# A nanobody against a Sphingobacterium ferredoxin

The surface this nanobody covers on the Sphingobacterium ferredoxin is largely helical, with aromatic side chains set among polar ones.

Target sequence: MILNANKLVAMKVRQVLIFKSSVKTKDKKNFLMQLVKTHLPQVQDATVDLDDEDAIFRFETEECCVDYLTNFLRSYGIQVDFLDRFVVA

Starting nanobody: QVQLVESGGGLVQAGASLRLSCAASGSIGNSYTSIMGWYRQAPGKQRELVAAIFVDTDPTNYADSVKGRFTISRDRAKNMVYLQMNSLKPEDTAVYYCNFAYAKSSSHDHSWGQGTQVTVSS

Structure prediction before any mutation:
């Protein structure tokens, strides 16, 4: 907890990002979940709700660039629209 | 790095079938995270995903416009990825690019082929 006098330690802030998504099928959900798990190592948690009419995609991370994530998913044919951000912790 | 060579493009009539092949060579890296795919670009349009597959674990994704008509598959022994294109339409006319992607710890790397032309006449 106490910082070393000669070191600066950057404190990471955990955030939850909420998106509408184009993920309408179980096959697309399976692809999305593996894509996030294997290609976005910053992810702490991720879910998509297929029962929601907006297919809400929730992405929890300590490092975030909404534009990066949006463009990354679009390059794999997954459209997302950013809705909101919450700081947790 | 990975090198990709596409083949199988050509001129066909609407309703025909065509099979694209992509040969991958060089360092494939960790295949668990590896994704191969096909993208296409029509004149004056942005490059768009057609199909992608996790090369060792099978999840696939297709553009809505090709789902049910196109199938992506892989031959692991030959390091080949295929795109079977059935019921071709004039709007499928584009240059098709093979893509290979895998994750490193802090980056996401892509390799692209030079592309193969597919032209579908009515």
């Amino acid at each position: 907890m106490i910082l070393n006098a000669n070191k600066l330690v950057a404190m990471k802030v955990r955030q939850v990002l909420i998106f509408k998504s184009s993920v309408k099928t179980k096959d697309k959900k399976n692809f999305l979940m593996q894509l996030v798990k294997t290609h976005l190592p910053q992810v702490q948690d991720a879910t998509v709700d297929l029962d929601d009419e907006d297919a809400i995609f929730r992405f929890e991370t300590e490092e975030c660039c909404v534009d990066y994530l949006t463009n990354f998913l679009r390059s794999y044919g997954i459209q997302v629209d950013f809705l909101d951000r919450f700081v947790v912790a | 790095q990975v090198q990709l060579v596409e083949s199988g493009g050509g001129l066909v009539q609407a309703g025909a079938s065509l099979r694209l092949s992509c040969a991958a060579s060089g360092s494939i890296g960790n295949s668990y995270t590896s994704i191969m795919g096909w993208y296409r670009q029509a004149p004056g349009k942005q490059r768009e995903l057609v199909a992608a597959i996790f090369v060792d674990t099978d999840p696939t994704n297709y553009a809505d416009s090709v789902k049910g008509r196109f199938t992506i598959s892989r031959d692991r022994a030959k390091n080949m990825v295929y795109l079977q294109m059935n019921s071709l339409k004039p709007e499928d006319t584009a240059v098709y690019y093979c893509n290979f992607a895998y994750a490193k710890s802090s980056s996401h790397d892509h390799s692209w082929g030079q592309g193969t032309q597919v032209t579908v006449s009515s």

Numbering runs sequentially along each chain, not by an antibody scheme, and mutations are always in the binder. All structures and binding outcomes here are computational predictions, not measurements.

Initially, the binder's CDR2 loop covers target Phe31, Gln34 and Leu35, while CDR1 and CDR3 converge on target His39 and Tyr76. Each step mutates the best design so far.

Step 1. A52I+P59V+Y102L changes two CDR2 residues resting on target Phe31 and a CDR3 tyrosine grazing target His39. The variant shows much poorer predicted binding. No reliable pose emerges, so any explanation is tentative, but isoleucine may be too bulky for the alanine's space.

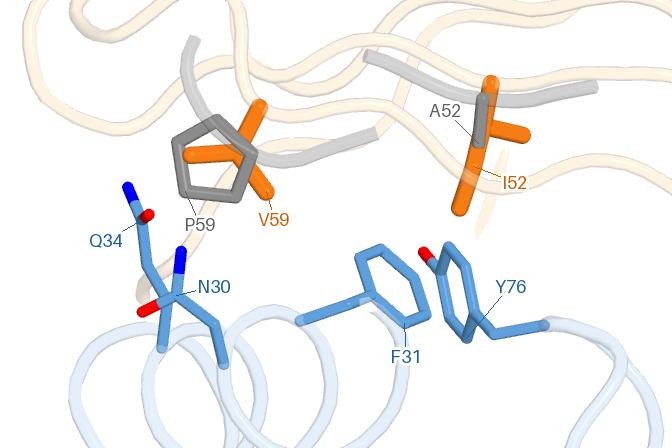
P59V and A52I near target Phe31 and Gln34, with old side chains gray, new ones orange and target residues blue. Each close-up shows one of several predicted models, with close polar atoms joined by dashes; the discussion ignores those that don't recur across predictions.

Step 2. I35L+F54L+H108Q alters CDR1's Ile35, against target His39 and Tyr76; CDR2's Phe54, against target Phe31, Gln34 and Leu35; and CDR3's His108, hydrogen-bonded to target His39 and Tyr76. On this prediction, binding would be far weaker. The complex cannot be modelled confidently, perhaps because two well-packed rings disappear together.

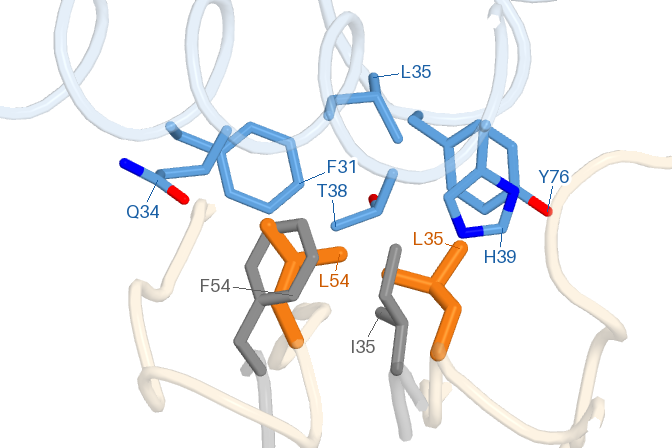
F54L and I35L beside target Phe31, Leu35, His39 and Tyr76.

Step 3. P59V+Y102Q+S106Y replaces the proline on target Phe31 and Gln34, the tyrosine skimming target His39, and a CDR3 serine without a steady partner. Judged against the best design so far, it confers improved predicted binding, and all three mutations are kept. Binder Val59 retains target Phe31, and binder Thr57 now packs against target Gln34. Binder Gln102 and Tyr106 add no firm contacts, leaving the gain largely unexplained. Since P59V is tolerated here, step 1's loss more likely involves A52I or Y102L.

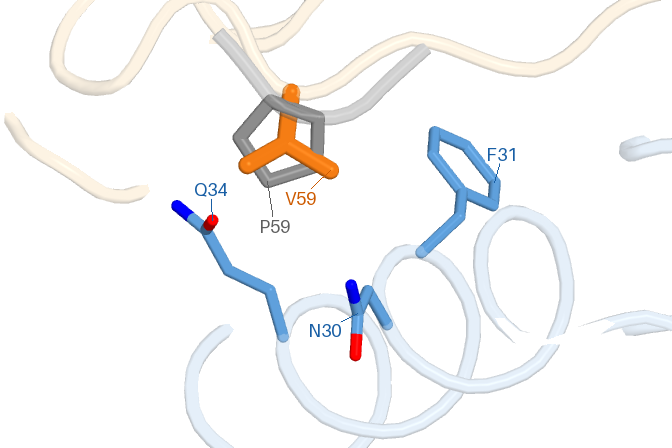
P59V beside target Asn30, Phe31 and Gln34.

Step 4. V59N+N61Y+Y106T+H108W changes the valine on target Phe31, a CDR2 asparagine hydrogen-bonded to target Lys28 and the Tyr76 backbone, the unengaged tyrosine, and the histidine at target His39. The variant shows much poorer computed binding. It has no dependable pose; larger rings at binder positions 61 and 108 may crowd sites that suit compact hydrogen-bonding groups.

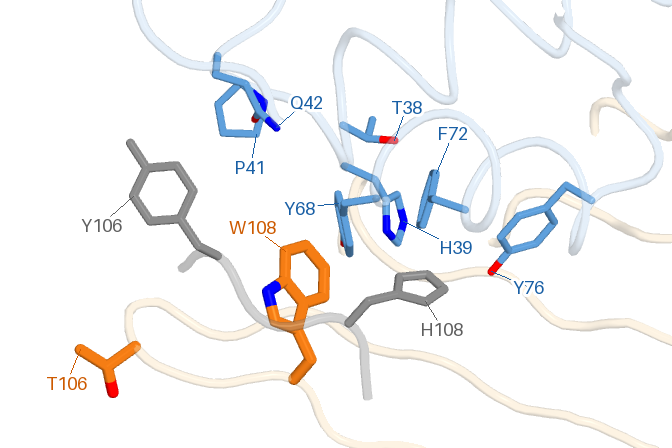
H108W and Y106T, laid onto the earlier design's pose, near target His39, Pro41 and Phe72.

Step 5. T33Y+F54Y+H110Y puts tyrosines in place of a CDR1 threonine against target Thr38, the phenylalanine on target Phe31, and a CDR3 histidine brushing target Tyr76. On this prediction, binding would weaken sharply. The model finds no convincing placement, possibly because the added bulk holds the loops off the helix.

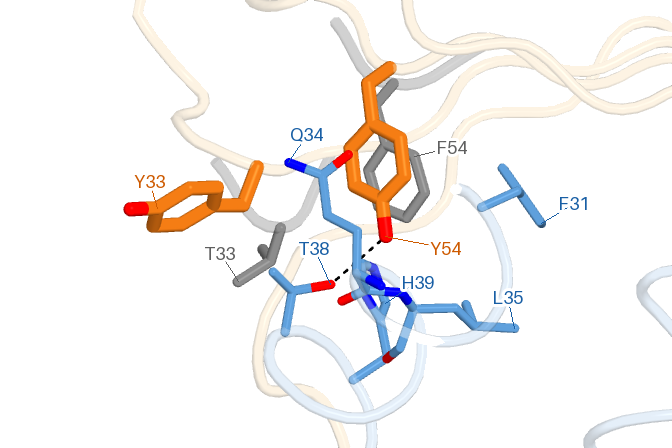
F54Y and T33Y near target Phe31, Leu35 and Thr38.

Step 6. F54S+V59Y+H110Y changes two residues lying on target Phe31 and the histidine at the edge of target Tyr76. Against the best design so far, it confers greatly diminished predicted binding. Its pose is uncertain, though serine would plausibly leave the phenylalanine's hydrophobic patch uncovered.

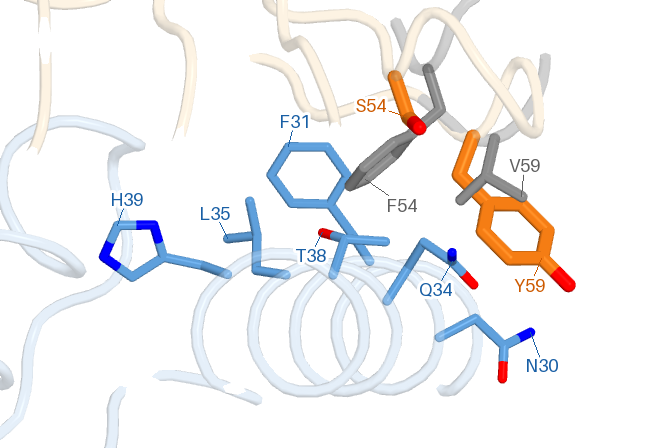
F54S and V59Y around target Phe31, Gln34 and Leu35.

Step 7. F54L+T57S+A101V+H108V alters the same phenylalanine, the threonine hydrogen-bonded to target Gln34, a CDR3 alanine just reaching target Tyr76, and the histidine bonded to that tyrosine. The variant shows far poorer predicted binding. No trustworthy pose results. As in step 2, the rings at binder positions 54 and 108 are both gone, a possible common cause.

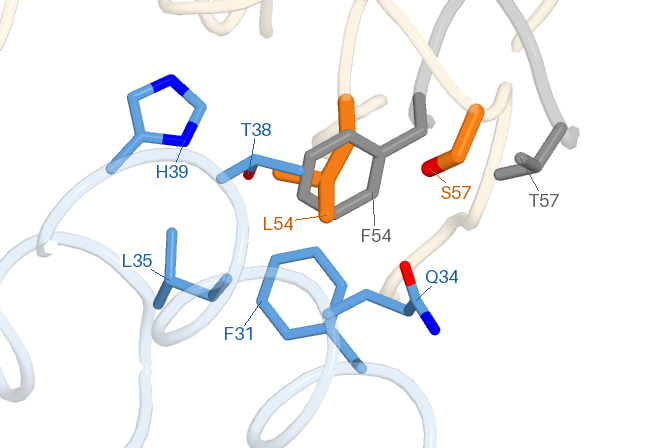
F54L and T57S beside target Phe31, Gln34 and Leu35.

Step 8. Y32K+T33N+F54L+Y106R replaces both CDR1 residues on target Thr38, the phenylalanine on target Phe31, and the unengaged CDR3 tyrosine. On this prediction, binding would be much weaker. Binder Leu54 keeps the phenylalanine's partners, but neither new CDR1 residue packs against target Thr38. Hydrogen bonds from binder Thr57 to target Gln34 and binder His108 to target His39 also vanish, suggesting a general loosening.

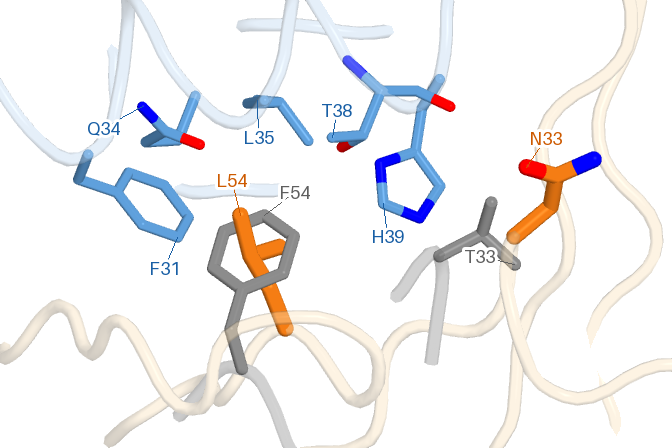
F54L and T33N near target Phe31, Thr38 and His39.

Step 9. Y32N+V59T+T60F+H108L changes the tyrosine on target Thr38, the valine on target Phe31, a CDR2 threonine skimming target Asp27, and the histidine among target His39, Phe72 and Tyr76. Compared with the best design so far, it confers diminished predicted binding. Binder Thr59 gains a hydrogen bond to target Gln34 and binder Phe60 settles on target Asp27, but binder Leu108 retains only target Phe72. Leucine's side chain cannot hydrogen-bond, which may outweigh those gains.

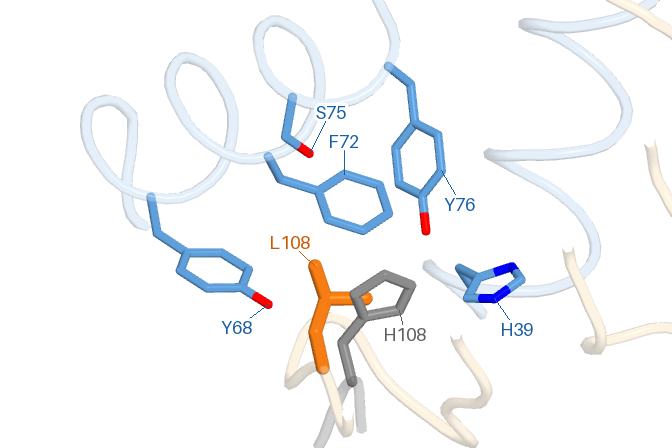
H108L near target His39, Phe72 and Tyr76.

Step 10. T33S+I35T+Q102S shrinks the threonine on target Thr38, the isoleucine on target His39 and Tyr76, and the glutamine grazing target His39. The variant shows much poorer modelled binding. Without a credible pose, lost nonpolar packing in CDR1 is only a guess at the cause.

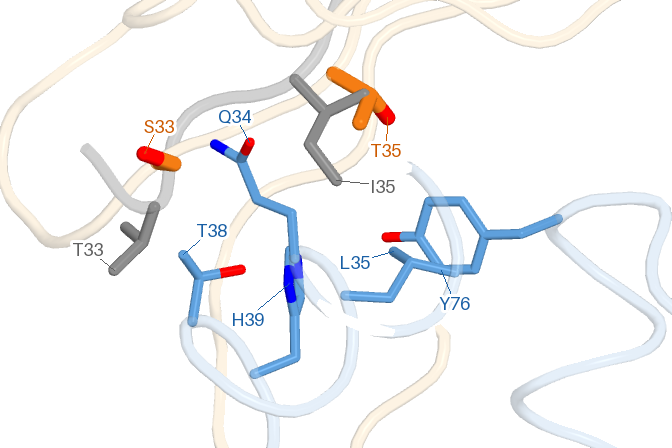
T33S and I35T near target Thr38, His39 and Tyr76.

Step 11. F54Q+N61F+Q102L+H108Q replaces the phenylalanine on target Phe31, the asparagine bonded to target Lys28, and two CDR3 residues beside target His39. On this prediction, binding would be far weaker. Placement is unreliable, perhaps because a polar group now faces a hydrophobic patch while the asparagine's hydrogen bonds become impossible.

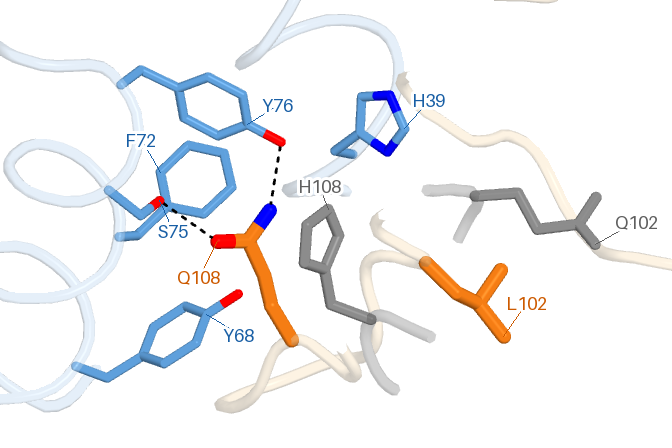
H108Q and Q102L near target His39, Phe72 and Tyr76.

Step 12. I35L+F54I+A103N alters the isoleucine and a CDR3 alanine, both against target His39, and the phenylalanine on target Phe31. Judged against the best design so far, it confers reduced predicted binding. The replacements keep their partners, and binder Leu35 also reaches target Leu35 and Phe72. However, binder Tyr32 leaves target Thr38 and binder Thr57 leaves target Gln34, so the new shapes may displace their neighbors.

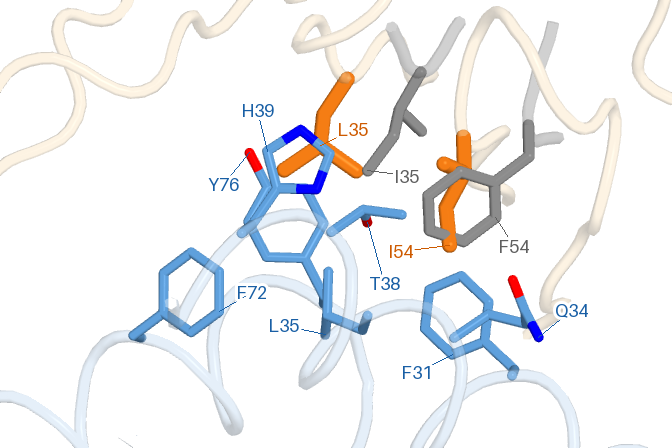
F54I and I35L among target Phe31, Leu35, His39 and Phe72.

Step 13. F54Y+T57I+H110N changes the phenylalanine on target Phe31, the threonine bonded to target Gln34, and the histidine brushing target Tyr76. The variant shows much poorer predicted binding. Binder Tyr54 hydrogen-bonds to target Thr38 and the Leu35 backbone, but binder Ile57 cannot bond to target Gln34. Binder Tyr32 loses its packing, and binder His108 its bond to target His39. Accommodating the new hydroxyl may cost more than it returns.

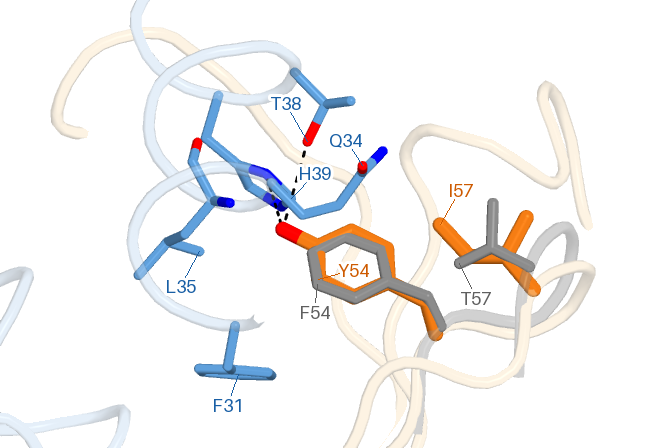
F54Y and T57I beside target Gln34, Leu35 and Thr38.

Step 14. N30G+T57S+A101H+S105G replaces two residues lacking steady contacts, the threonine bonded to target Gln34, and the alanine just reaching target Tyr76. On this prediction, binding would be stronger, and all four mutations are carried forward. Binder His101 packs against target His39, Phe72 and Tyr76, taking over the Tyr76 hydrogen bond from binder His108, which also loses its earlier bond to target His39. Binder Ser57 preserves the bond to target Gln34, and binder Tyr106 now reaches target Pro41, Gln42 and Glu63. The new ring probably fills spare room, and glycine may let CDR3 resettle, but no mutation is tested alone.

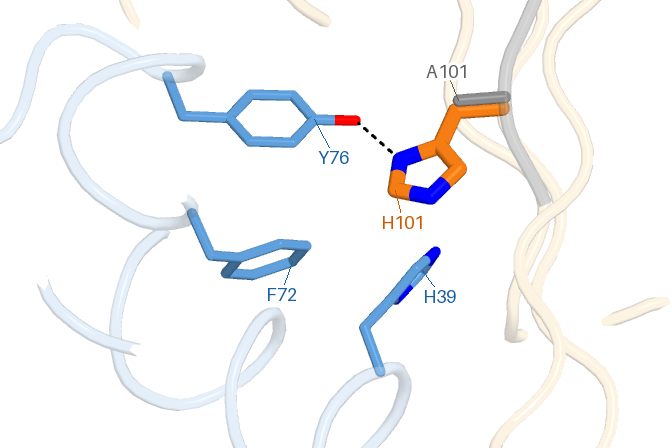
A101H among target His39, Phe72 and Tyr76.

Step 15. T33N+I35L+A103T alters three residues at target His39: the threonine bonded to it through the backbone, and the isoleucine and alanine packed against it. Against the best design so far, it confers greatly diminished predicted binding. Binder Asn33 loses that bond, although binder Leu35 adds target Phe31 and binder Thr103 bonds to the target Thr38 backbone. These modest shifts hardly explain so large a drop.

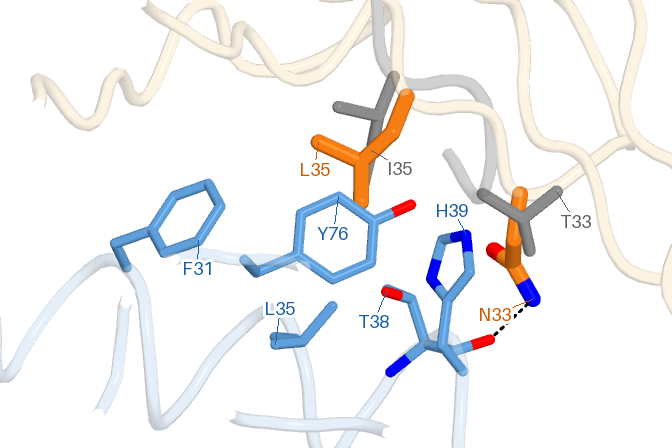
I35L and T33N near target Phe31, Thr38 and His39.

Step 16. Y32F+T33I+S57A+Y106L removes four hydroxyls, from the two residues on target Thr38, the serine bonded to target Gln34, and the tyrosine bonded to target Glu63. The variant shows poorer predicted binding. Binder Leu106 still packs against target Pro41 and Gln42, but binder Phe32 disengages, and hydrogen bonds to target Gln34, His39 and Glu63 disappear. Nonpolar contact apparently cannot replace them.

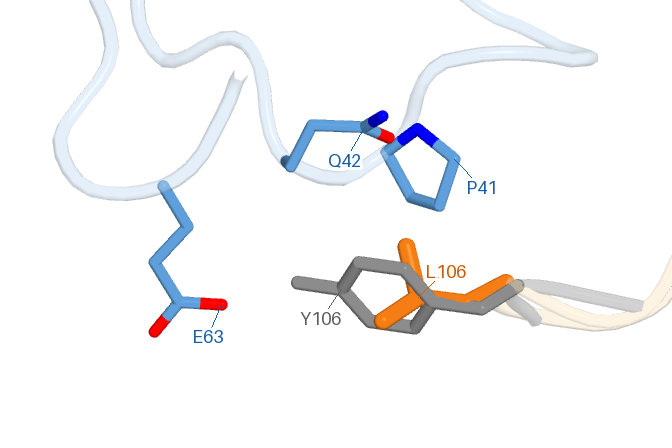
Y106L beside target Pro41, Gln42 and Glu63.

The best design overall comes from step 14 and carries N30G+T57S+P59V+A101H+Y102Q+S105G+S106Y. It is predicted to bind far better than the start, with a moderately confident interface.

Final nanobody: QVQLVESGGGLVQAGASLRLSCAASGSIGGSYTSIMGWYRQAPGKQRELVAAIFVDSDVTNYADSVKGRFTISRDRAKNMVYLQMNSLKPEDTAVYYCNFHQAKGYSHDHSWGQGTQVTVSS

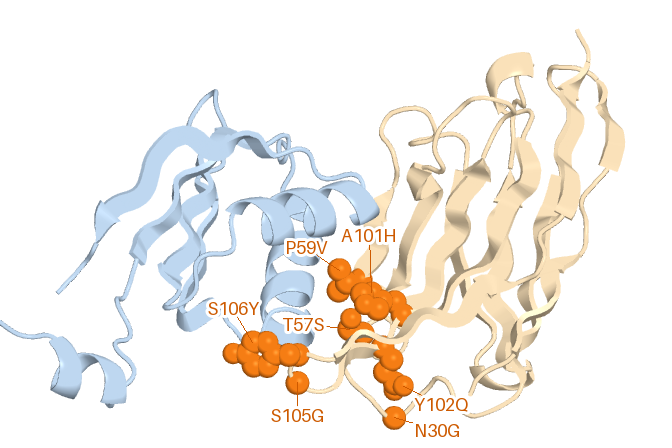
The final complex, with the target pale blue, the binder pale orange and side chains that differ from the start as orange spheres.

What this target wants must be inferred from grouped mutations. Around target Phe31, the predictions favor binder Phe54, flanked by small nonpolar Ala52 and Val59. Around target His39, Phe72 and Tyr76, they favor binder Ile35 and compact rings that both pack and hydrogen-bond, His101 and His108, with Tyr32 and Thr33 covering target Thr38.

At the rim, they favor polar partners: binder serine or threonine at 57 for target Gln34, binder Asn61 and Asp64 for target Lys28, and binder Tyr106 for target Glu63. They disfavor bulky rings at binder position 61 and trading hydrogen bonds for nonpolar bulk. Every variant replacing binder Thr33, Ile35, Phe54 or His108 is predicted to bind more weakly, even when it makes new contacts.